# Antibody Fv mutants against a ricin B lectin domain-containing protein

The target was a ricin B lectin domain-containing protein from Streptomycetaceae.

Target sequence (residues cited without a prefix): MTTAAAAGTTDDTETQPPYAVEDFGYPDAEGILKEKGIVLRRGDGHITLTDCSAPHQIQVWTLQNTEGRYCFRVTGKTGYLSLEVNRVHAIRTDDRAVRASLTTDGKTTTVDVPKDDYKPVGEGDQKDPRPAVLVELKVTG

Starting Fv (heavy chain H: and light chain L:, each numbered sequentially): VH: QVQLVQSGAEVKKPGASVKVSCKAFGYTFTSYNMHWVRQAPGQGLEWVGWIIAVTGDTRYAQKFQGRVTMTRDTSISTAYMELSRLRSDDTAVYYCARGTRGTFLYLDSWGQGTMVTVSS VL: DIQMTQSPSSVSASVGDRVTIACQASQYLNKWLNWYQQRPGKAPQLLIYKASTLQSGVPSRFSGSGSGTDFTLTINSLQPEDFATYYCQQAASFLYTFGGGTKLEIK

The predicted pose of the binder on its target:
């Protein structure tokens, strides 16, 4: 994977032209898939898979396997990770707010999870429970 | 007013099975998860497992894996826990308890408990 | 599984006393720890969630503190109805575990 140089800007402005964004293939993604059963695709290095016994800021709960959860450390004020977690049913946050992108029946939607909170999603959704695939995590606060 | 009403006490012999029911009132059954927790006489609380009411998916504590089966019938808002190959140390009060808002954060409503006695 | 160690296993105290109960986890929990009160012959009741948030209807003499692996439950000015067994419970994973309990007895 080839990545662009560091961006020279900002932010959350809605006006804008594309700038270079740090975006890498996730290191050792094939090894992690074989050993942990999770697909990690691309990211900016600020959201990383970590052992759930260590400090972490994001938990993703899934019905795709018997372990049932994946934990992520956040090391910056922002962060981006493209991934694939089938049958996701909850996302829990510690001291970081997160926007999650979910694909259900081919359509992608977003869900915001505030700090120190949780969000039932996919088959855990209380209103419309359906299998969903988590495809992106983005730190929003 | 959330209420969980459990089936009555059971006396069983070693090697038998028991199935305890837990009927939910006062909330949308499929919007929450159900947990089972047991307490042997004079002992502490021991988590047995949970079931997601809407999907039927379950997870059990390792100690009970292979002996416990949790099910539910959403048409009558009822959860079940079946424990097989009973031993005398399975003698306990078995509680059902609701996990809040379809998550596993905390157990905010508990049934009255079902005493299961296993004796020869 | 995450192991929960509660101490002491029992404590004798008088009405009006301050009592502190400790709970230690084998793994990092952040603040995802709950406390339950169980009066004799009754089902447990949720007392505190997220380490320090009191459940509705719980008297302010109860407080919880801690994060990470070390947590405490404090009862200020103990009342007769507080004689019960107290359990911590981790909710950091979806495979719950309880502490062994602390029985609070009147002196």
């Amino acid at each position: 994977m080839t990545t662009a140089a560091a961006a020279g800007t900002t932010d959350d402005t809605e006006t804008q032209p594309p700038y270079a964004v740090e975006d890498f293939g996730y290191p050792d993604a094939e090894g992690i898939l074989k050993e942990k059963g999770i697909v990690l695709r691309r990211g900016d290095g600020h959201i990383t898979l970590t052992d759930c016994s260590a400090p972490h800021q994001i938990q993703v709960w899934t019905l795709q396997n018997t372990e049932g959860r994946y934990c992520f450390r956040v090391t910056g004020k922002t962060g981006y990770l493209s991934l694939e977690v089938n049958r996701v049913h909850a996302i829990r946050t510690d001291d970081r707010a997160v926007r999650a992108s979910l694909t259900t029946d081919g359509k992608t939607t977003t869900v915001d999870v505030p700090k120190d909170d949780y969000k039932p999603v996919g088959e855990g959704d209380q209103k419309d429970p359906r299998p969903a695939v988590l495809v992106e995590l983005k730190v929003t606060g | 007013q959330v209420q969980l009403v459990q089936s009555g006490a059971e006396v069983k012999k070693p090697g038998a099975s028991v199935k305890v029911s837990c009927k939910a009132f006062g909330y949308t059954f499929t919007s929450y998860n159900m947990h089972w927790v047991r307490q042997a006489p004079g002992q502490g609380l021991e988590w047995v497992g949970w079931i997601i009411a809407v999907t039927g998916d379950t997870r059990y504590a390792q100690k009970f894996q292979g002996r416990v089966t949790m099910t539910r019938d959403t048409s009558i808002s009822t959860a079940y826990m079946e424990l097989s190959r009973l031993r005398s140390d399975d003698t306990a009060v078995y509680y059902c308890a609701r996990g809040t808002r379809g998550t596993f954060l905390y157990l905010d409503s508990w049934g009255q408990g079902t005493m299961v006695t296993v004796s020869s | 599984d995450i192991q929960m160690t509660q101490s002491p296993s029992s404590v004798s105290a008088s009405v009006g006393d301050r009592v502190t109960i400790a709970c230690q986890a084998s793994q990092y929990l952040n603040k995802w720890l709950n406390w339950y009160q169980q009066r004799p012959g009754k089902a447990p009741q949720l007392l505190i969630y997220k380490a320090s948030t009191l459940q509705s209807g719980v008297p302010s003499r109860f407080s919880g503190s801690g994060s990470g692996t070390d947590f405490t439950l404090t009862i200020n000015s103990l009342q007769p109805e507080d004689f019960a067994t107290y359990y911590c419970q981790q909710a950091a994973s979806f495979l719950y575990t309880f502490g062994g309990g602390t029985k609070l007895e009147i002196k």

All structures and outcomes were computational predictions, and none was confirmed by experiment.

1. The first mutant combined H:S31F in CDR-H1 with L:F94L in CDR-L3. In the starting design, the initial reference, H:Ser31 lay against the target's Gln126 and hydrogen-bonded to it through its own backbone, while L:Phe94 touched Trp61, Gly68 and Arg69. Predicted binding was essentially unchanged, and neither mutation was kept. H:Phe31 touched Gln126 without the hydrogen bond, and L:Leu94 retained Trp61 and Gly68, suggesting that the lost contacts mattered little.

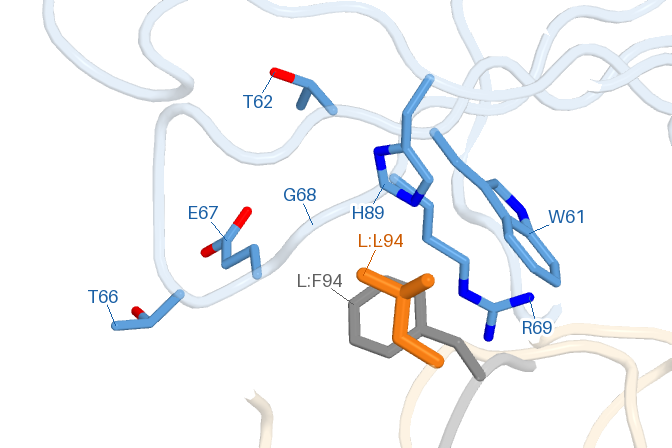
L:F94L near Trp61, Gly68 and Arg69, with the old side chain gray, the new one orange and target residues blue. The close-ups each come from a single predicted structure, whose polar contacts are dashed; the text follows the consensus of the predictions, so the two can differ.

2. H:L105F enlarged a CDR-H3 leucine that rested on Tyr118, in a target strand. The mutant ranked level with the reference and was set aside. H:Phe105 reached Arg92 as well as Tyr118, so there appeared to be room for a ring but little advantage in having one.

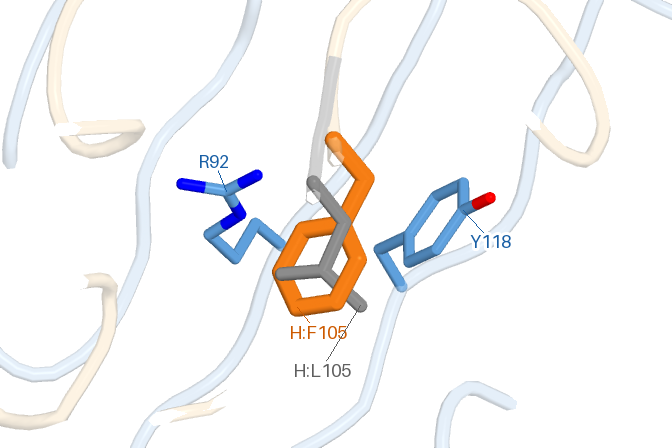
H:L105F beside the target's Arg92 and Tyr118.

3. In CDR-L1, L:N30D replaced an asparagine that touched and hydrogen-bonded to Asp94. No real change in affinity was expected, and the reference stood. L:Asp30 still touched Asp94, but the hydrogen bond gave way to a close pairing of negative charges. The bond from the L:Ala92 backbone to Arg92 also disappeared, as did the contact of L:Phe94 with Arg69. The contacts did not explain this tolerance.

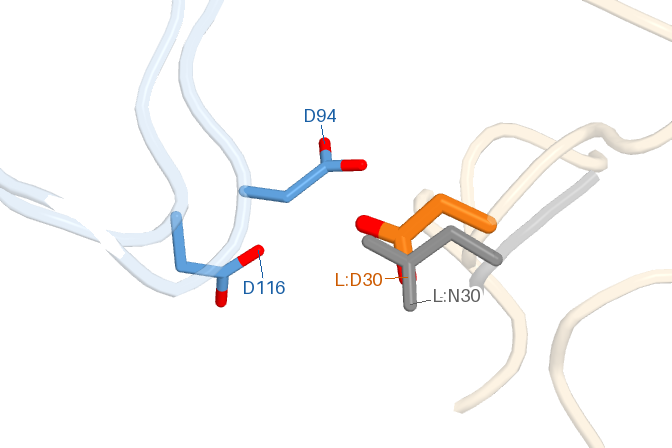
L:N30D with the target's Asp94 and Asp116.

4. L:W32Q put glutamine in place of a CDR-L1 tryptophan that lay against Arg92, Asp116 and Asp117 and hydrogen-bonded to Asp94. Predicted binding was greatly reduced, and the mutation was dropped. The mutant could not be placed reliably on the target, leaving its contacts unknown. Glutamine can donate a hydrogen bond, but probably could not replace the broad face of the indole ring.

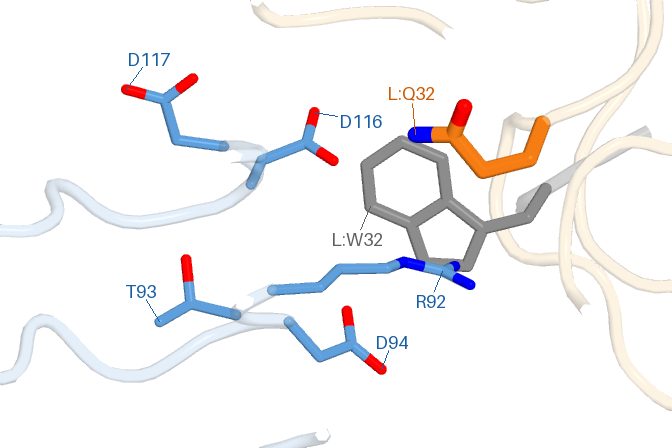
L:W32Q with the target's Arg92, Asp94, Asp116 and Asp117.

5. L:W32K exchanged the same tryptophan, with its contacts to Arg92 and the nearby aspartates, for lysine. This mutant ranked far lower than the reference and was discarded. Its modelled pose was also uncertain. Although a positive charge might complement the aspartates, the result suggested that the ring's size and shape mattered more.

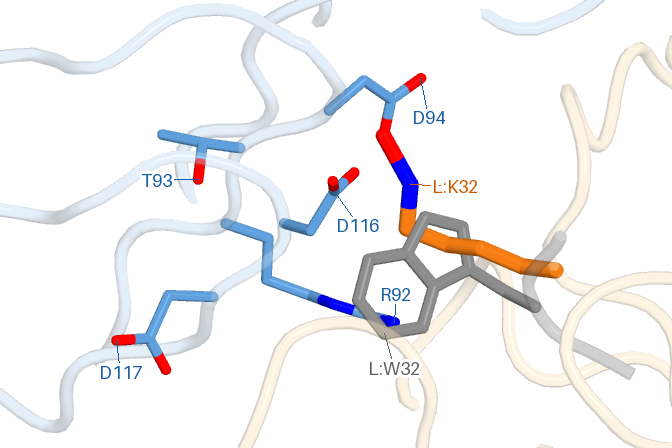
L:W32K with the target's Arg92, Asp94, Asp116 and Asp117.

6. H:T100S removed a methyl group from a CDR-H3 threonine that had no consistent contact with the target. Predicted binding stayed about the same, so threonine remained. Serine did not engage the target either, which probably explained the lack of effect.

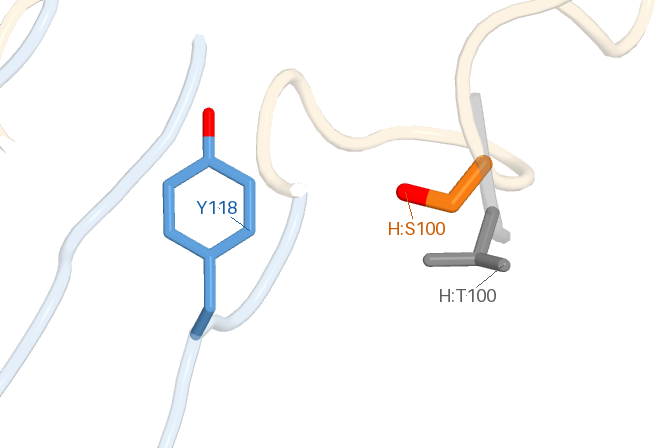
H:T100S with the target's Tyr118.

7. H:D57F in CDR-H2 was paired with L:S93K in CDR-L3. H:Asp57 touched Leu63 and formed a salt bridge with Arg87, whereas L:Ser93 only grazed Trp61 and Arg69. The pair was neither superior nor inferior by the score and was not adopted. H:Phe57 lost the salt bridge but contacted Leu63, His89 and Glu123, while L:Lys93 lay along Glu67 and Arg69 and formed a salt bridge with Glu67. Among other shifts, H:Thr55 reached Pro129 and H:Arg59 lost its hydrogen bond to the Asn65 backbone. Gains and losses may have cancelled, but the mutations' separate effects were unknown.

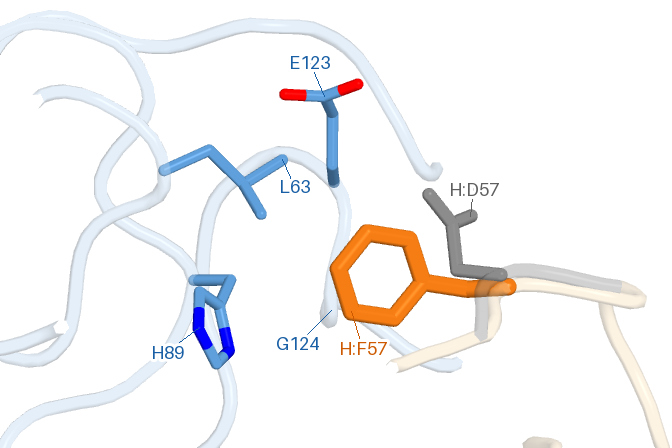
H:D57F near the target's Leu63, His89 and Glu123, with the old binder laid onto the new pose.

8. H:G102L added a side chain in CDR-H3, where glycine had only brushed Pro120 and Gln126. Predicted binding improved, and this mutant became the reference. H:Leu102 fitted against His89, Glu123 and Gly124, and its backbone hydrogen-bonded to His89. The backbones of H:Thr103 and H:Phe104 gained bonds to Arg92, and L:Tyr28 bonded to Asp94, while L:Ala92 lost its bond to Arg92 and L:Phe94 left Arg69. Leucine probably filled unused space and, being less flexible than glycine, may have steadied the loop against the target strand.

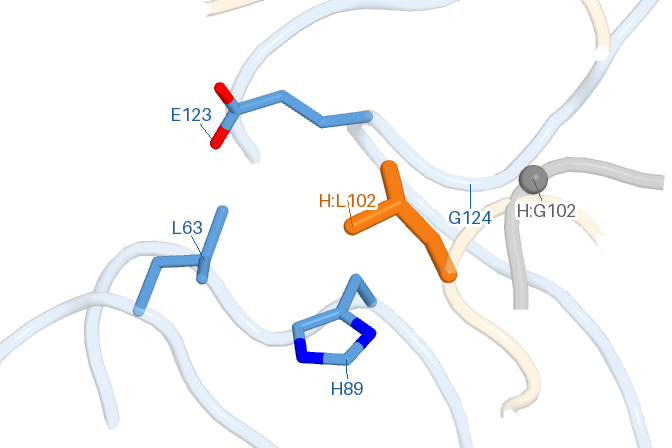
H:G102L among the target's Leu63, His89, Glu123 and Gly124, with the old binder superimposed on the new pose.

9. H:L102G and L:W32G placed glycine in both CDR-H3 and CDR-L1. In the reference, H:Leu102 contacted His89, Glu123 and Gly124, and L:Trp32 now rested on Arg92 and Tyr118. By the score the mutant was far inferior, and it was rejected. H:Gly102 scarcely reached Pro120, L:Gly32 only skimmed Arg92, and the CDR-H3 backbone bonds to Arg92 vanished. Given the earlier single mutants, both losses of bulk probably contributed, in unknown shares.

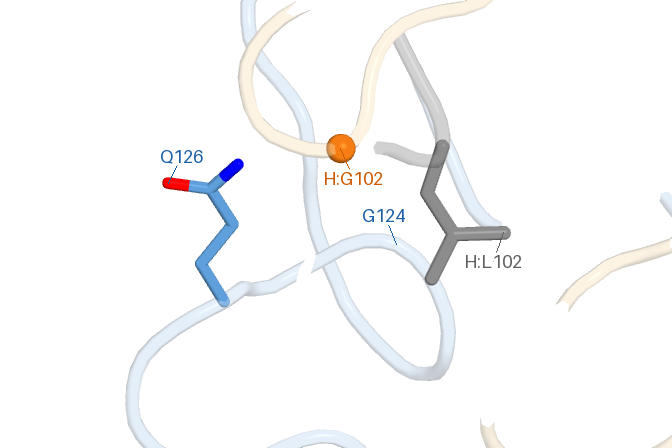
H:L102G near the target's Gly124 and Gln126, with the old binder superimposed on the new pose.

10. L:F94L was next tested alone, on a reference in which L:Phe94 touched Trp61 and Gly68. The ranking hardly moved, and the reference was retained. Leucine preserved both contacts, while L:Asn30 gained a hydrogen bond to Asp94 and L:Lys31 lost contact with Asp116. An aromatic ring therefore seemed unnecessary here.

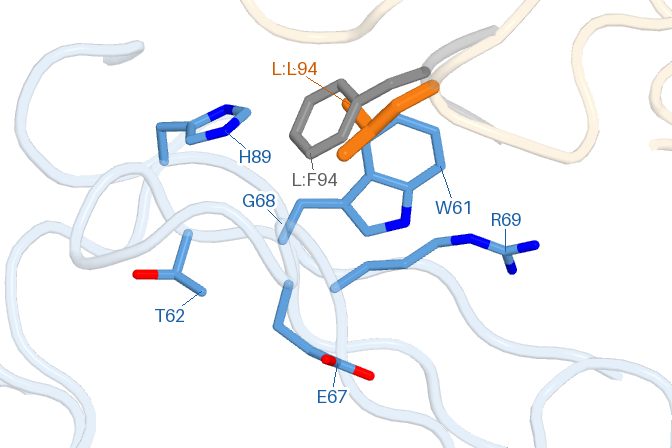
L:F94L beside the target's Trp61 and Gly68.

11. H:V54E in CDR-H2 and H:T100I in CDR-H3 changed residues that had no persistent target contact in the reference. Together they were expected to enhance affinity, and both were carried forward. H:Glu54 still made no consistent contact, and H:Ile100 touched Gln126 only lightly. The neighbouring H:Arg101 gained a hydrogen bond from its backbone to Gln126, while H:Thr103 lost contact with Tyr118 and Pro120. A small adjustment of CDR-H3 was a possible cause, but neither mutation could be credited alone.

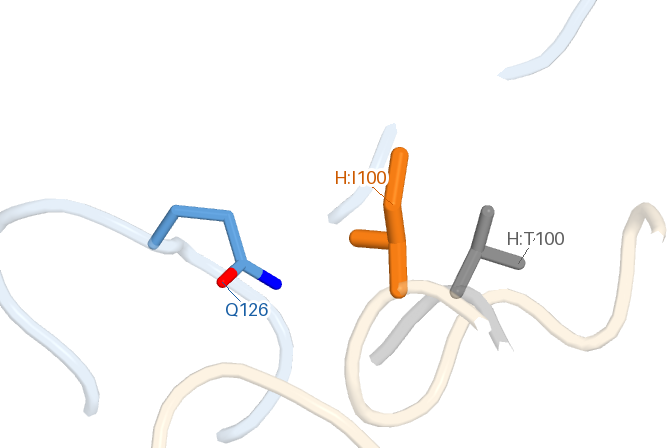
H:T100I near the target's Gln126.

12. H:N33S shortened a CDR-H1 asparagine that made no regular contact with the target. The mutant ranked lower, so asparagine stayed. Serine was likewise out of contact, but H:Arg101 lost its backbone bond to Gln126 and reached Pro129, while the H:Ser31 backbone bonded to Gln126. The asparagine may have helped indirectly by supporting the conformation of CDR-H3.

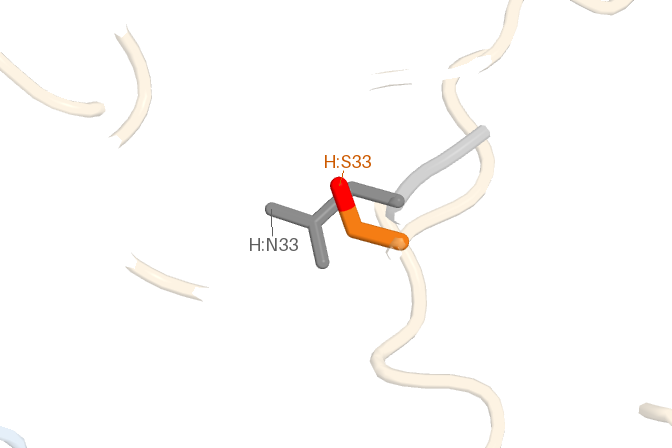
H:N33S, with no target residue close enough to be drawn.

13. H:S31T added a methyl group to a CDR-H1 serine that by now only grazed Gln126. This left predicted binding unchanged, and the mutation was not kept. Threonine made the same faint contact, consistent with a tolerant position at the edge of the interface.

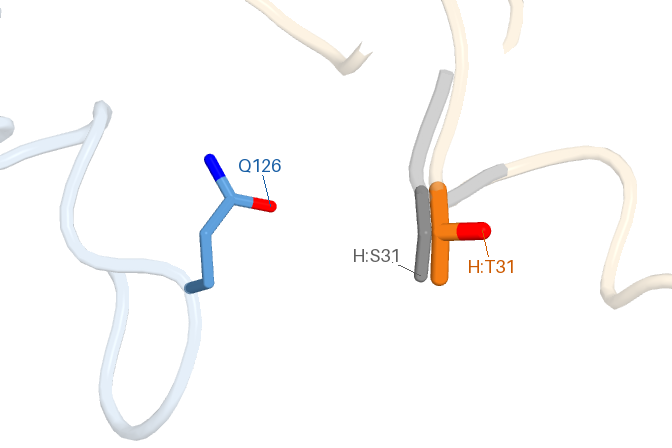
H:S31T near the target's Gln126.

14. L:F94M substituted a flexible side chain for the CDR-L3 ring, which then contacted Trp61, Glu67 and Gly68. The mutant ranked alongside the reference and did not replace it. Methionine kept Trp61 and Gly68 but not Glu67, and H:Ile100 settled against Gln126. Like leucine, it appeared to be an equivalent hydrophobic partner for Trp61.

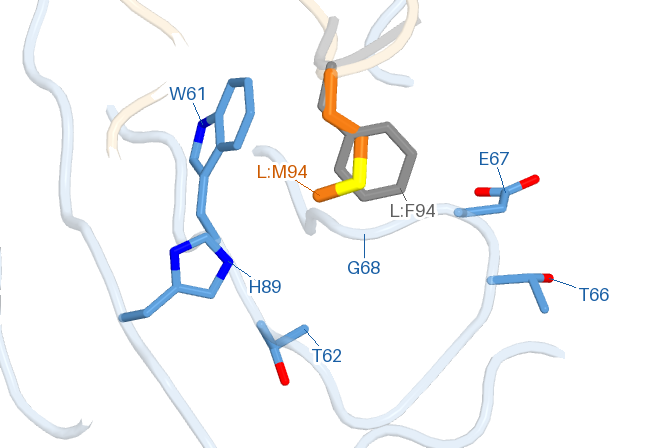
L:F94M with the target's Trp61, Glu67 and Gly68.

15. L:F94T put a small, polar, branched residue in place of the same phenylalanine against Trp61, Glu67 and Gly68. It was superior by the score and became the reference. Threonine touched only Trp61, but H:Arg59 gained a hydrogen bond to the Leu63 backbone and a contact with Thr66, and H:Arg101 reached Pro129. The bonds from H:Thr103 and H:Phe104 to Arg92, and from L:Tyr28 to Asp94, were lost. Since leucine and methionine had been neutral, the shorter side chain may have let H:Arg59 approach the target loop more closely.

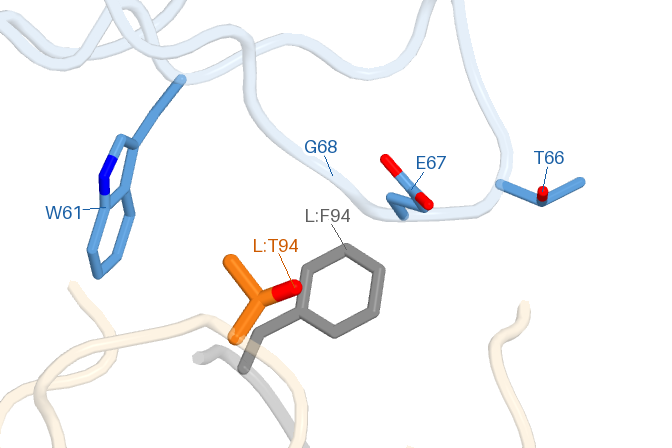
L:F94T with the target's Trp61, Thr66, Glu67 and Gly68.

Mutant 15 was the best design overall, carrying H:V54E, H:T100I, H:G102L and L:F94T. It ranked far higher than the starting design, and its interface was predicted with confidence.

Final Fv: VH: QVQLVQSGAEVKKPGASVKVSCKAFGYTFTSYNMHWVRQAPGQGLEWVGWIIAETGDTRYAQKFQGRVTMTRDTSISTAYMELSRLRSDDTAVYYCARGIRLTFLYLDSWGQGTMVTVSS VL: DIQMTQSPSSVSASVGDRVTIACQASQYLNKWLNWYQQRPGKAPQLLIYKASTLQSGVPSRFSGSGSGTDFTLTINSLQPEDFATYYCQQAASTLYTFGGGTKLEIK

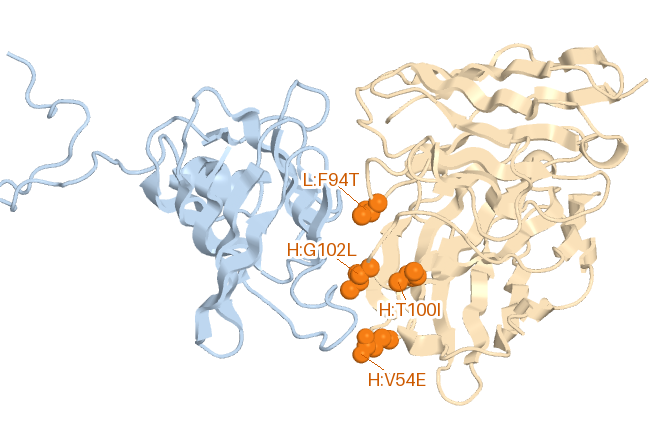
The final complex, with the target pale blue, the binder pale orange and side chains that differ from the start as orange spheres.

Against this target, the predictions favored bulk in CDR-L1 and CDR-H3. L:Trp32 supplied a broad aromatic surface over Arg92, Asp117 and Tyr118. H:Leu102 supplied a hydrophobic side chain among Leu63, His89, Glu123 and Gly124, along with a backbone bond to His89. Beside Trp61, by contrast, the small L:Thr94 was preferred to larger hydrophobic residues. H:Glu54 and H:Ile100 were favored as a pair, with the isoleucine finally resting on Gln126.

The modelled interface also included H:Phe104 against Trp61 and His89, H:Arg59 along the loop from Leu63 to Thr66, and H:Arg101 at Glu123, Gln126 and Pro129, although none of these was tested by mutation. H:Ser31, H:Leu105 and L:Asn30 tolerated the substitutions tried, as did H:Asp57 and L:Ser93 when changed together. The predictions argued against replacing L:Trp32 with a flexible polar or charged residue, returning H:Leu102 to glycine, or shortening H:Asn33 to serine, even though that asparagine made no consistent contact with the target.